The binding site on 5-formyltetrahydrofolate cyclo-ligase poses a mixed chemical problem: methionines and aromatic rings lie among charged side chains and exposed backbone, so a binder must cover nonpolar surface while satisfying nearby polar groups. The binder here is a 94-residue minibinder. All structures and binding outcomes are computational estimates, and none has been measured.

Target sequence: MDKNEVRQLIMNRRHELSDEDIEMQSELIIDRLKKSDIYKTSENVFLYMSYNREVDTYMLLSQCFMDGKKVYAPKVLSKTQMEFYCLSDENDLVSGYMGIMEPSDICDKAKIRDGLFIMPGLAFDYDFHRIGYGGGFYDRYLSEDNTFIKAALAFDFQLLESIPYEEHDLKPDYIITQTQFIRREN

Starting binder: MKEKNYMTGKHMIELVKKSLEFAVKNGLISEEDRKIVEEKYKQMKELAEKGKLESKELKKLHFDAMDYFRVAIADSKELYDLVVDYYLEVKAKQ

Predicted complex (target, then binder):
């Protein structure tokens, strides 16, 4: 399968999930993450705001606020530029690109590139390859110097045996599903 | 929250319409998926007519409809640009 065939396969499988499936499986994924050392030891959490049938990162946002984490969310600034901004609470979010919630204009731009970074993606494999939605925002953002621990949140069906990849594609350090917590060995 | 929502219900309906029209014209959506998105678009308009333009139900229909274009965006810079340009245009008018 090429990258688009994988994207179509995963999108079709996601559309089969009920709202109840998404909620239940997201709760298991977030519970697994919050109990991990990578979450417990990180003061800063960079996370995307979930879109529709993705793993529900609003559950993670709520958990981060309860745990006193410094939370950062992305904002699309142009066709090619995305930046992260500090959230003080959920009310700092407004509707943005594609209806995805983003930080309001009162939020301060992130001054650091360190902590736990939650990577979005449509598909992953056991070699930690990642297929995104094609905009390249995260690849460009993470190409700058950083000390992030990169964790992907995914449903089990998004984790495949093998997917197509490019040599310089960005890899997460961890993949967390409702049934698995796996660390990339280097 | 004042000025929290750059994308109103009207914007959500319009973006689905523009994306669908572009995708159909350029062969970027299957006939099966087109029918599904058209039904969701119809339901969004019905909610608007019932005064439910800013409802959670309309927002859910918007997100479900736009989900069908995320694959096409990966292969069409023009569709990607249409969606991003729409968002940026809406934001600039706020």
């Amino acid at each position: 399968m090429d990258k688009n065939e994988v994207r179509q396969l995963i999108m079709n499988r996601r559309h089969e999930l009920s709202d109840e499936d998404i909620e239940m499986q997201s709760e298991l994924i977030i519970d697994r993450l919050k109990k991990s050392d990578i979450y417990k030891t990180s003061e800063n959490v960079f996370l995307y705001m979930s879109y529709n049938r993705e793993v529900d990162t609003y559950m993670l946002l709520s958990q981060c606020f309860m745990d006193g984490k410094k939370v950062y969310a992305p904002k699309v600034l142009s066709k090619t530029q995305m930046e992260f901004y500090c959230l003080s609470d959920e009310n700092d979010l407004v509707s943005g690109y594609m209806g995805i919630m983003e930080p309001s204009d009162i939020c301060d731009k992130a001054k650091i590139r360190d902590g736990l970074f939650i990577m979005p993606g449509l598909a992953f494999d056991y070699d930690f390859h990642r297929i995104g939605y094609g905009g390249g925002f995260y690849d460009r953002y993470l190409s700058e110097d950083n000390t992030f621990i990169k964790a992907a949140l995914a449903f089990d069906f998004q984790l495949l045996e093998s997917i197509p990849y490019e040599e310089h594609d960005l890899k997460p350090d961890y993949i967390i599903t409702q049934t698995q917590f796996i660390r990339r060995e280097n | 929250m004042k000025e929290k929502n750059y994308m109103t219900g009207k914007h959500m309906i319009e973006l689905v319409k523009k994306s669908l029209e572009f995708a159909v014209k350029n062969g970027l959506i299957s006939e099966e998926d087109r029918k599904i998105v058209e039904e969701k678009y119809k339901q969004m308009k019905e909610l608007a007519e019932k005064g439910k333009l800013e409802s959670k139900e309309l927002k859910k229909l918007h997100f479900d409809a736009m989900d069908y274009f995320r694959v096409a965006i990966a292969d069409s810079k023009e569709l990607y640009d249409l969606v991003v340009d729409y968002y940026l245009e809406v934001k600039a008018k706020q």

Each trial alters the parent sequence, meaning the best design so far.

## Trial 1: positions 64 and 67

With D to S at position 64 and D to L at position 67, predicted affinity falls sharply. In helix 3 of the parent sequence, D64 hydrogen-bonds to target N52 and pairs with target R53, while D67 hydrogen-bonds to target H15. The variant cannot be placed reliably on the target. Losing these carboxylates is a plausible cause, though their effects are not separated.

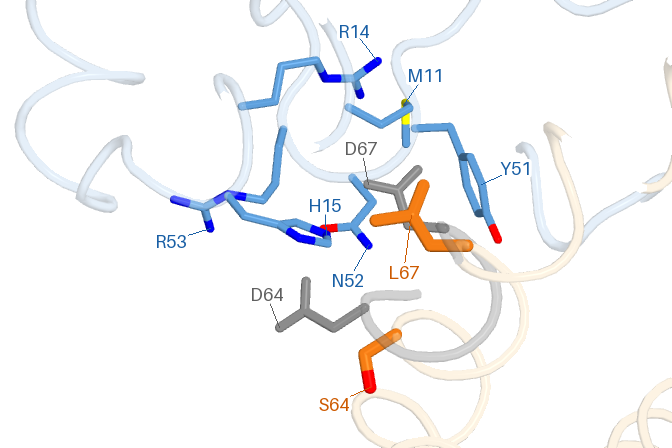
D to S at position 64 and D to L at position 67, with old side chains gray, new ones orange and target residues, including H15, N52 and R53, blue. Each close-up shows one of several predicted models, with close polar atoms joined by dashes; the description keeps to bonds found in a majority of the models.

## Trial 2: positions 4 and 75

K to N at position 4 and D to A at position 75 raise predicted affinity greatly, and both are carried forward. The backbone hydrogen bond to target S95 shifts from binder loop position 4 to Y6, and binder N5 adds another. In helix 3, position 75 loses its hydrogen bond to target N4. Better loop pairing may explain the gain, but neither substitution is tested alone.

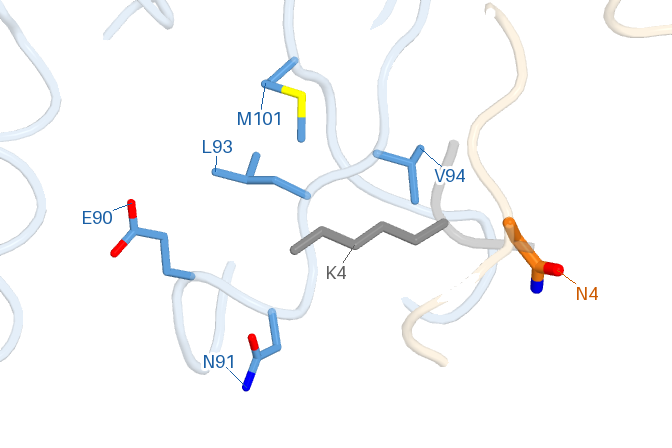
K to N at position 4, with target N91 and V94.

## Trial 3: position 63

F to M at position 63, in helix 3, is expected to hurt. The ring lies against target Y51, N52, G99 and I100, whereas methionine retains only Y51 and N52, suggesting that a flexible chain fills this space less well.

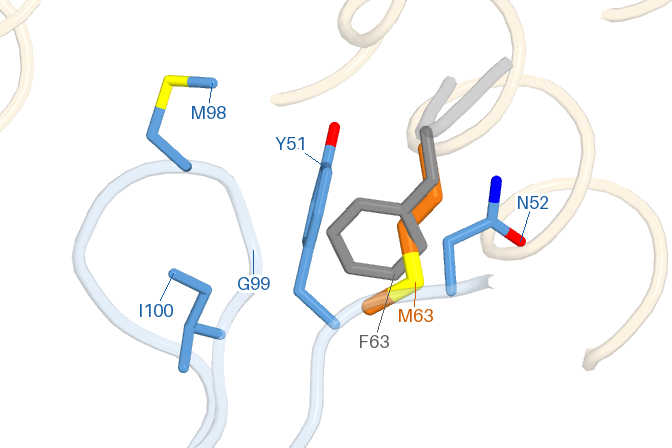
F to M at position 63, with target Y51, N52, G99 and I100.

## Trial 4: position 70

R to T at position 70 is superior by the score and enters the parent sequence. This helix 3 threonine still meets target M11 and Y133, while giving up arginine's contacts with target Y51 and M98. A small neutral residue may suit these largely nonpolar neighbours, though the contacts alone do not explain the gain.

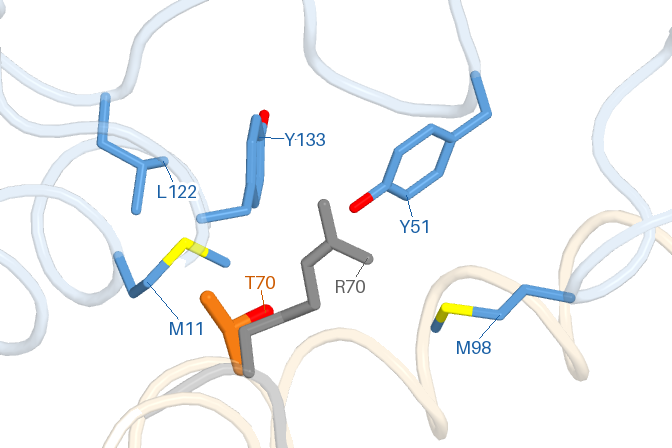
R to T at position 70, with target M11, Y51, M98 and Y133.

## Trial 5: positions 3 and 63

Combining E to K at position 3 with F to Q at position 63 lowers predicted affinity. The loop lysine reaches target N91, but glutamine loses target G99 and I100. The resemblance to methionine implicates the missing ring without isolating it.

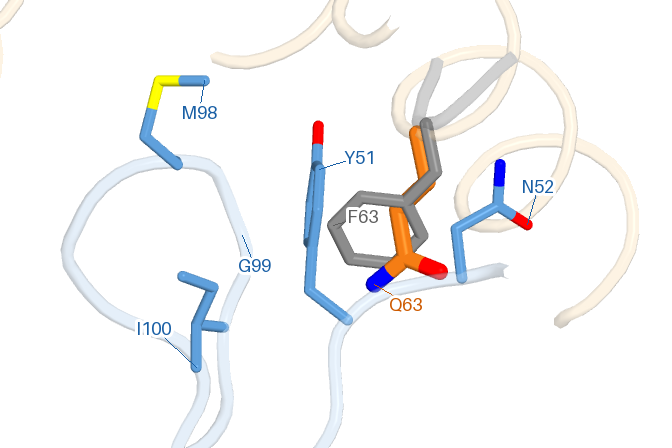
F to Q at position 63, with target Y51, N52, G99 and I100.

## Trial 6: positions 63 and 75

The variant with F to E at position 63 and A to E at position 75 is inferior by the score. Binder E75 rests against target N4, while E63 again fails to reach target G99 and I100. Partly burying a charge could add to the cost.

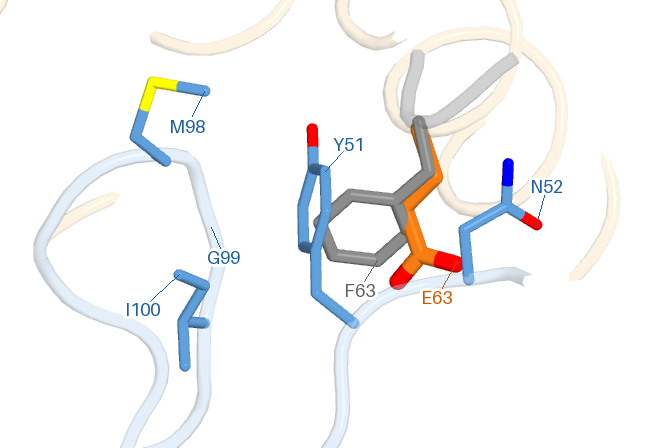
F to E at position 63, with target Y51, N52, G99 and I100.

## Trial 7: position 88

L to R at position 88, in helix 4, is expected to hurt badly. Leucine sits against target S78, whereas arginine only grazes target K79, and binder Y6 loses its hydrogen bond to target K75. Positive charge may be unwelcome near these lysines.

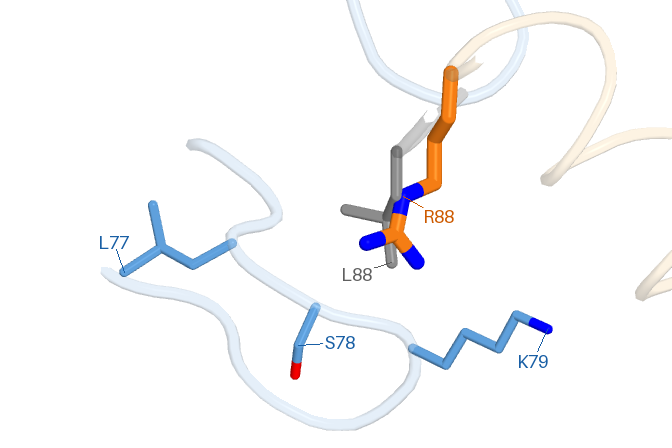
L to R at position 88, with target L77, S78 and K79.

## Trial 8: positions 5 and 68

N to R at position 5 with Y to F at position 68 leaves predicted affinity about level, and the parent sequence stands. Loop position 5 releases target S95, and position 68 in helix 3 releases target H15. New contacts to those residues from binder Y6 and D67 may compensate.

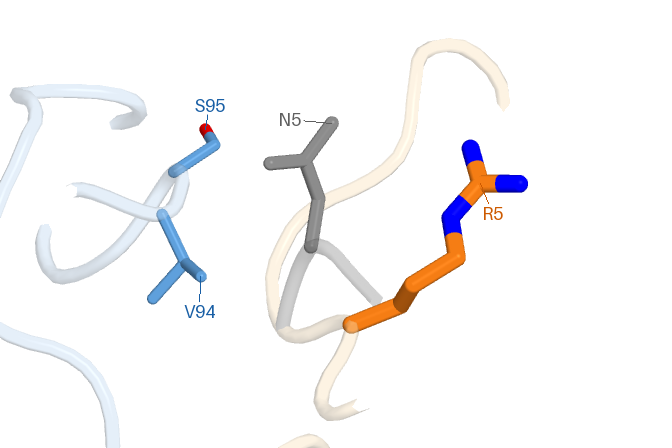
N to R at position 5, with target V94 and S95.

## Trial 9: positions 7 and 85

After M to Y at position 7 and D to Y at position 85, predicted affinity falls steeply. Loop position 7 loses its backbone hydrogen bonds to target S95, and position 85 in helix 4 loses its salt bridge to target K79. Either loss could be responsible.

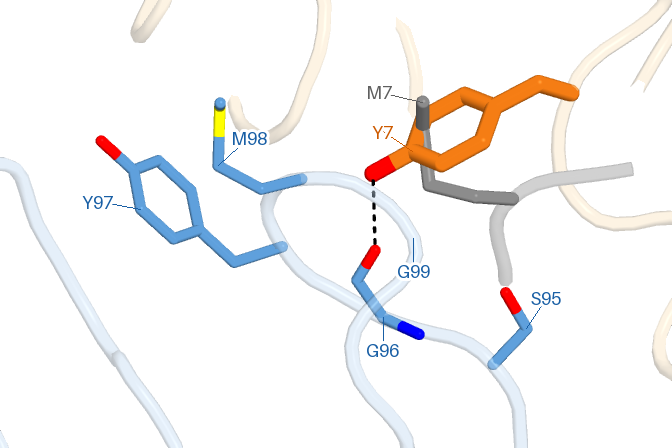
M to Y at position 7, with target S95, G96 and M98.

## Trial 10: positions 3 and 87

Together, E to M at position 3 and Y to A at position 87 are expected to hurt. The helix 4 tyrosine spans target V76, G96 and Y97 and hydrogen-bonds to target E102; alanine keeps only Y97. New contacts from binder M3 to target S104 and I106 apparently do not make up the difference.

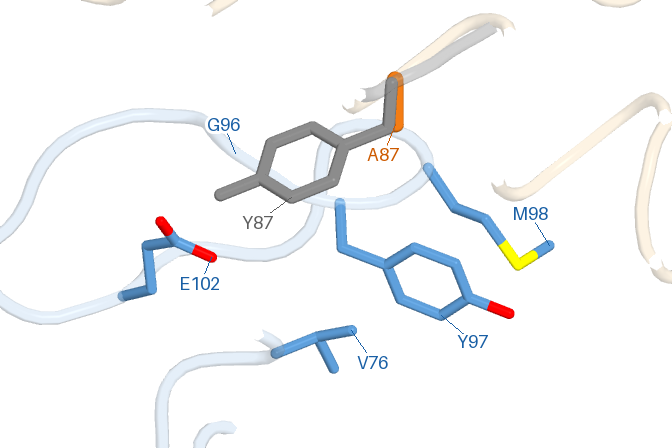
Y to A at position 87, with target G96, Y97 and E102.

## Trial 11: position 75

A to F at position 75 is far inferior by the score. The ring makes fuller contact with target N4, but the binder's N-terminal loop rearranges, returning the backbone bond with target S95 from position 6 to position 4. That shift may be the cost, although its link to position 75 is unclear.

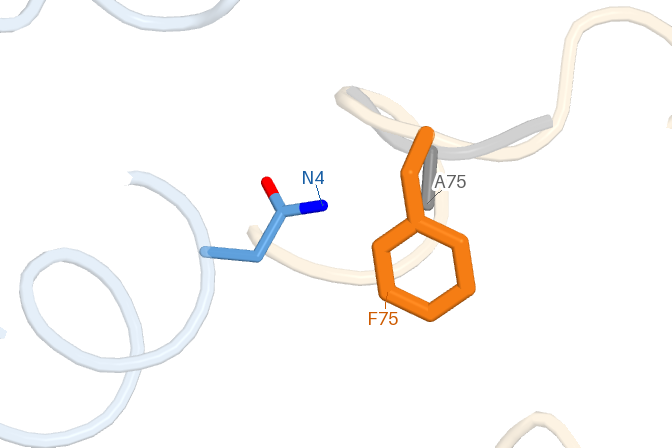
A to F at position 75, with target N4.

## Trial 12: positions 66 and 80

With M to I at position 66 and Y to F at position 80, predicted affinity rises, and both substitutions are kept. Position 66 in helix 3 stays against target M98. Position 80 in helix 4 trades a hydrogen bond to the target K79 backbone for packing against target K79 and F137, while retaining G135. The ring may seat better without its hydroxyl, but isoleucine could also contribute.

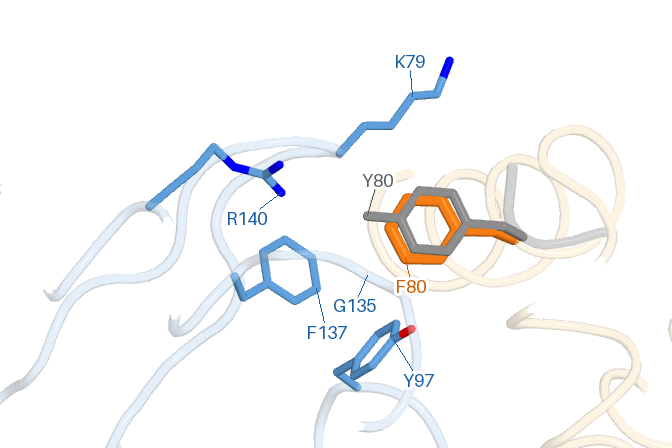
Y to F at position 80, with target K79, G135 and F137.

## Trial 13: position 68

Y to R at position 68 is about neutral by the score and is not retained. Both side chains lie against target H15. Arginine adds a hydrogen bond there, which may merely replace one to water.

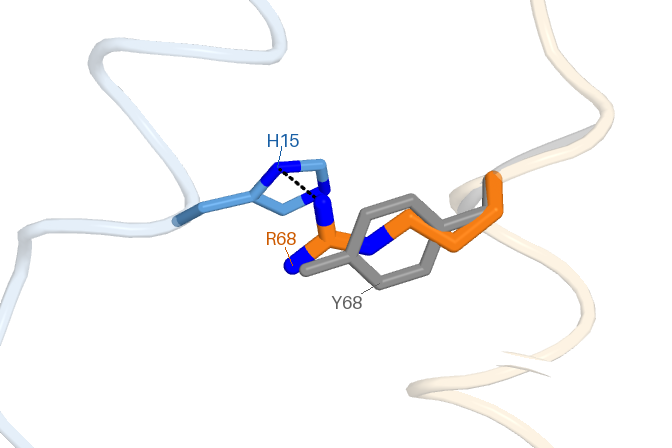
Y to R at position 68, with target H15.

## Trial 14: positions 4 and 75

N to K at position 4 and A to E at position 75 scarcely alter predicted affinity, and neither is adopted. Before and after, these positions only brush target V94 and target N4, respectively, which may explain the tolerance.

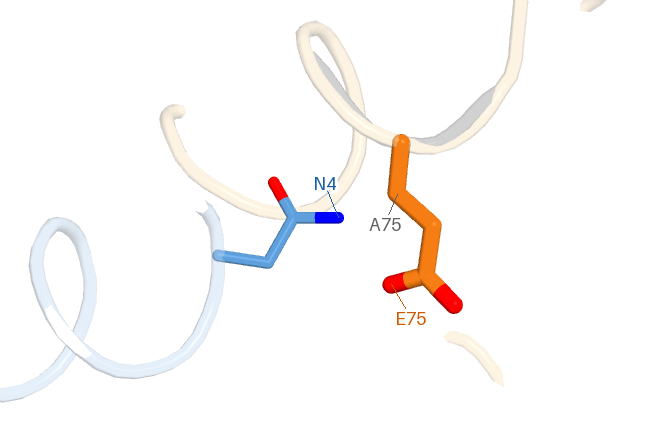
A to E at position 75, with target N4.

## Trial 15: positions 3 and 80

E to K at position 3 with F to H at position 80 roughly ties the parent sequence, which stays in place. Lysine gives up contact with target S104 and I106, and histidine only skims target K79, G135 and F137. The thinner contacts do not explain the level result.

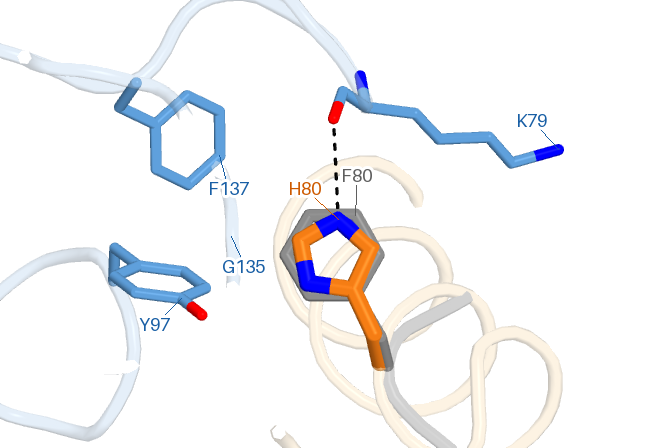
F to H at position 80, with target K79, G135 and F137.

## Trial 16: position 87

Y to N at position 87 lowers predicted affinity. Like alanine, asparagine keeps target Y97 but loses target G96 and the hydrogen bond to E102. Polarity seems insufficient without the ring's reach.

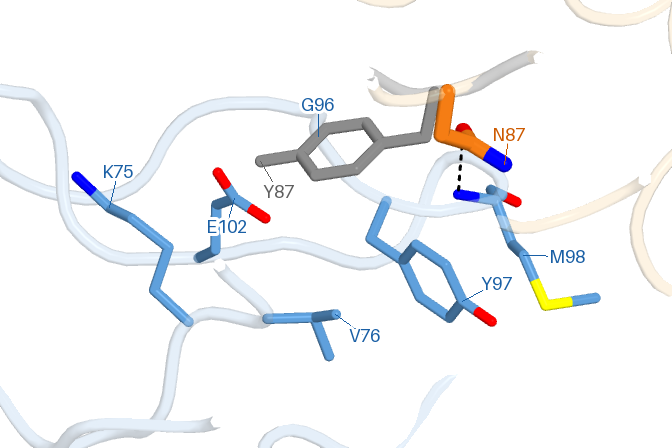
Y to N at position 87, with target G96, Y97 and E102.

## Trial 17: position 66

I to L at position 66 is expected to make little difference and is not kept. Both isomers offer similar nonpolar surface to target M98.

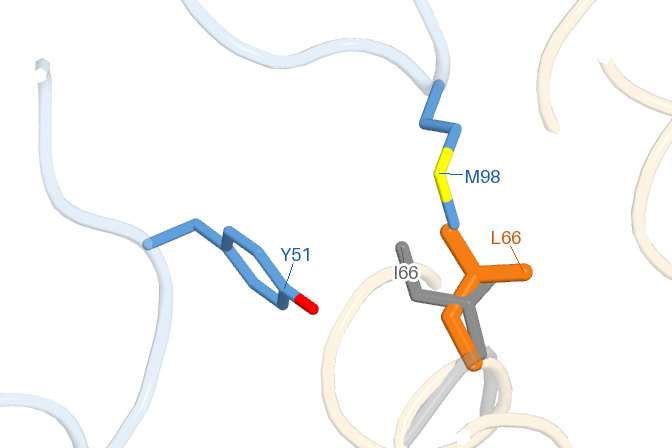
I to L at position 66, with target Y51 and M98.

## Trial 18: positions 62 and 75

With H to Y at position 62 and A to E at position 75, predicted affinity holds steady, and the parent sequence is unchanged. In helix 3, tyrosine preserves histidine's hydrogen bond to the target M98 backbone. It also packs against that residue as binder I66 loses contact, perhaps an even exchange. Position 75 remains at the fringe of target N4.

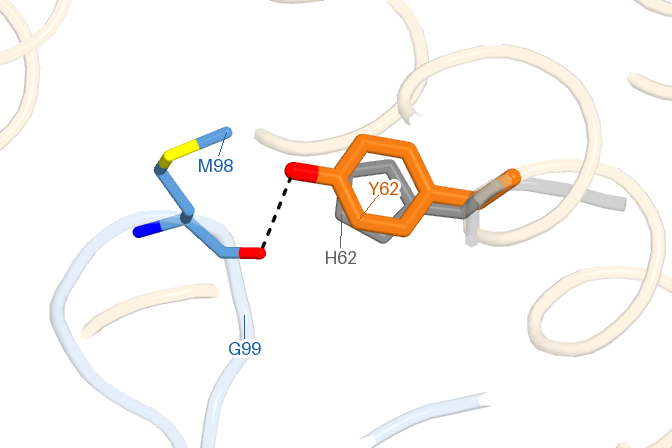
H to Y at position 62, with target M98 and G99.

## What the predictions favor

The best design is that of trial 12, which carries N4, I66, T70, A75 and F80. It is far superior to the start by the score, and its interface is predicted with confidence.

Final binder: MKENNYMTGKHMIELVKKSLEFAVKNGLISEEDRKIVEEKYKQMKELAEKGKLESKELKKLHFDAIDYFTVAIAASKELFDLVVDYYLEVKAKQ

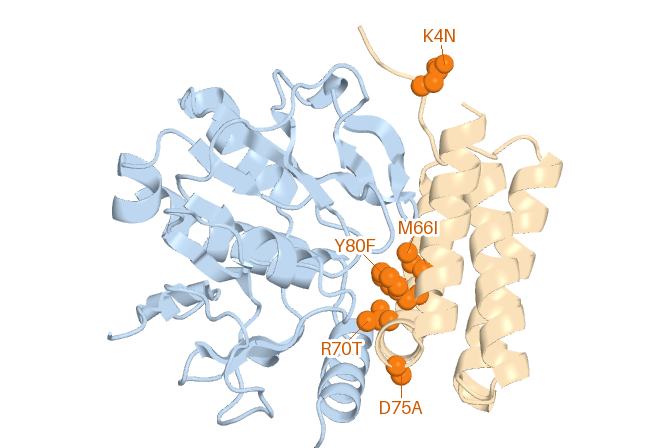
The final complex, with the target pale blue, the binder pale orange and side chains that differ from the start as orange spheres.

The predictions favor phenylalanine at binder position 63, spanning target Y51 and I100, and tyrosine at 87, reaching target G96 and E102. They prefer threonine at 70 and leucine at 88 to arginine, and accept either isoleucine or leucine at 66. Paired substitutions suggest, less directly, keeping aspartates at 64, 67 and 85 opposite target R53, R14 and K79, and methionine at 7, where the binder loop pairs with the backbone of target S95. Binder positions 62, 68 and 80 tolerate some variation. The changes to avoid are removing the ring at 63 or 87, placing arginine at 88 or phenylalanine at 75, and stripping the acidic pair from helix 3.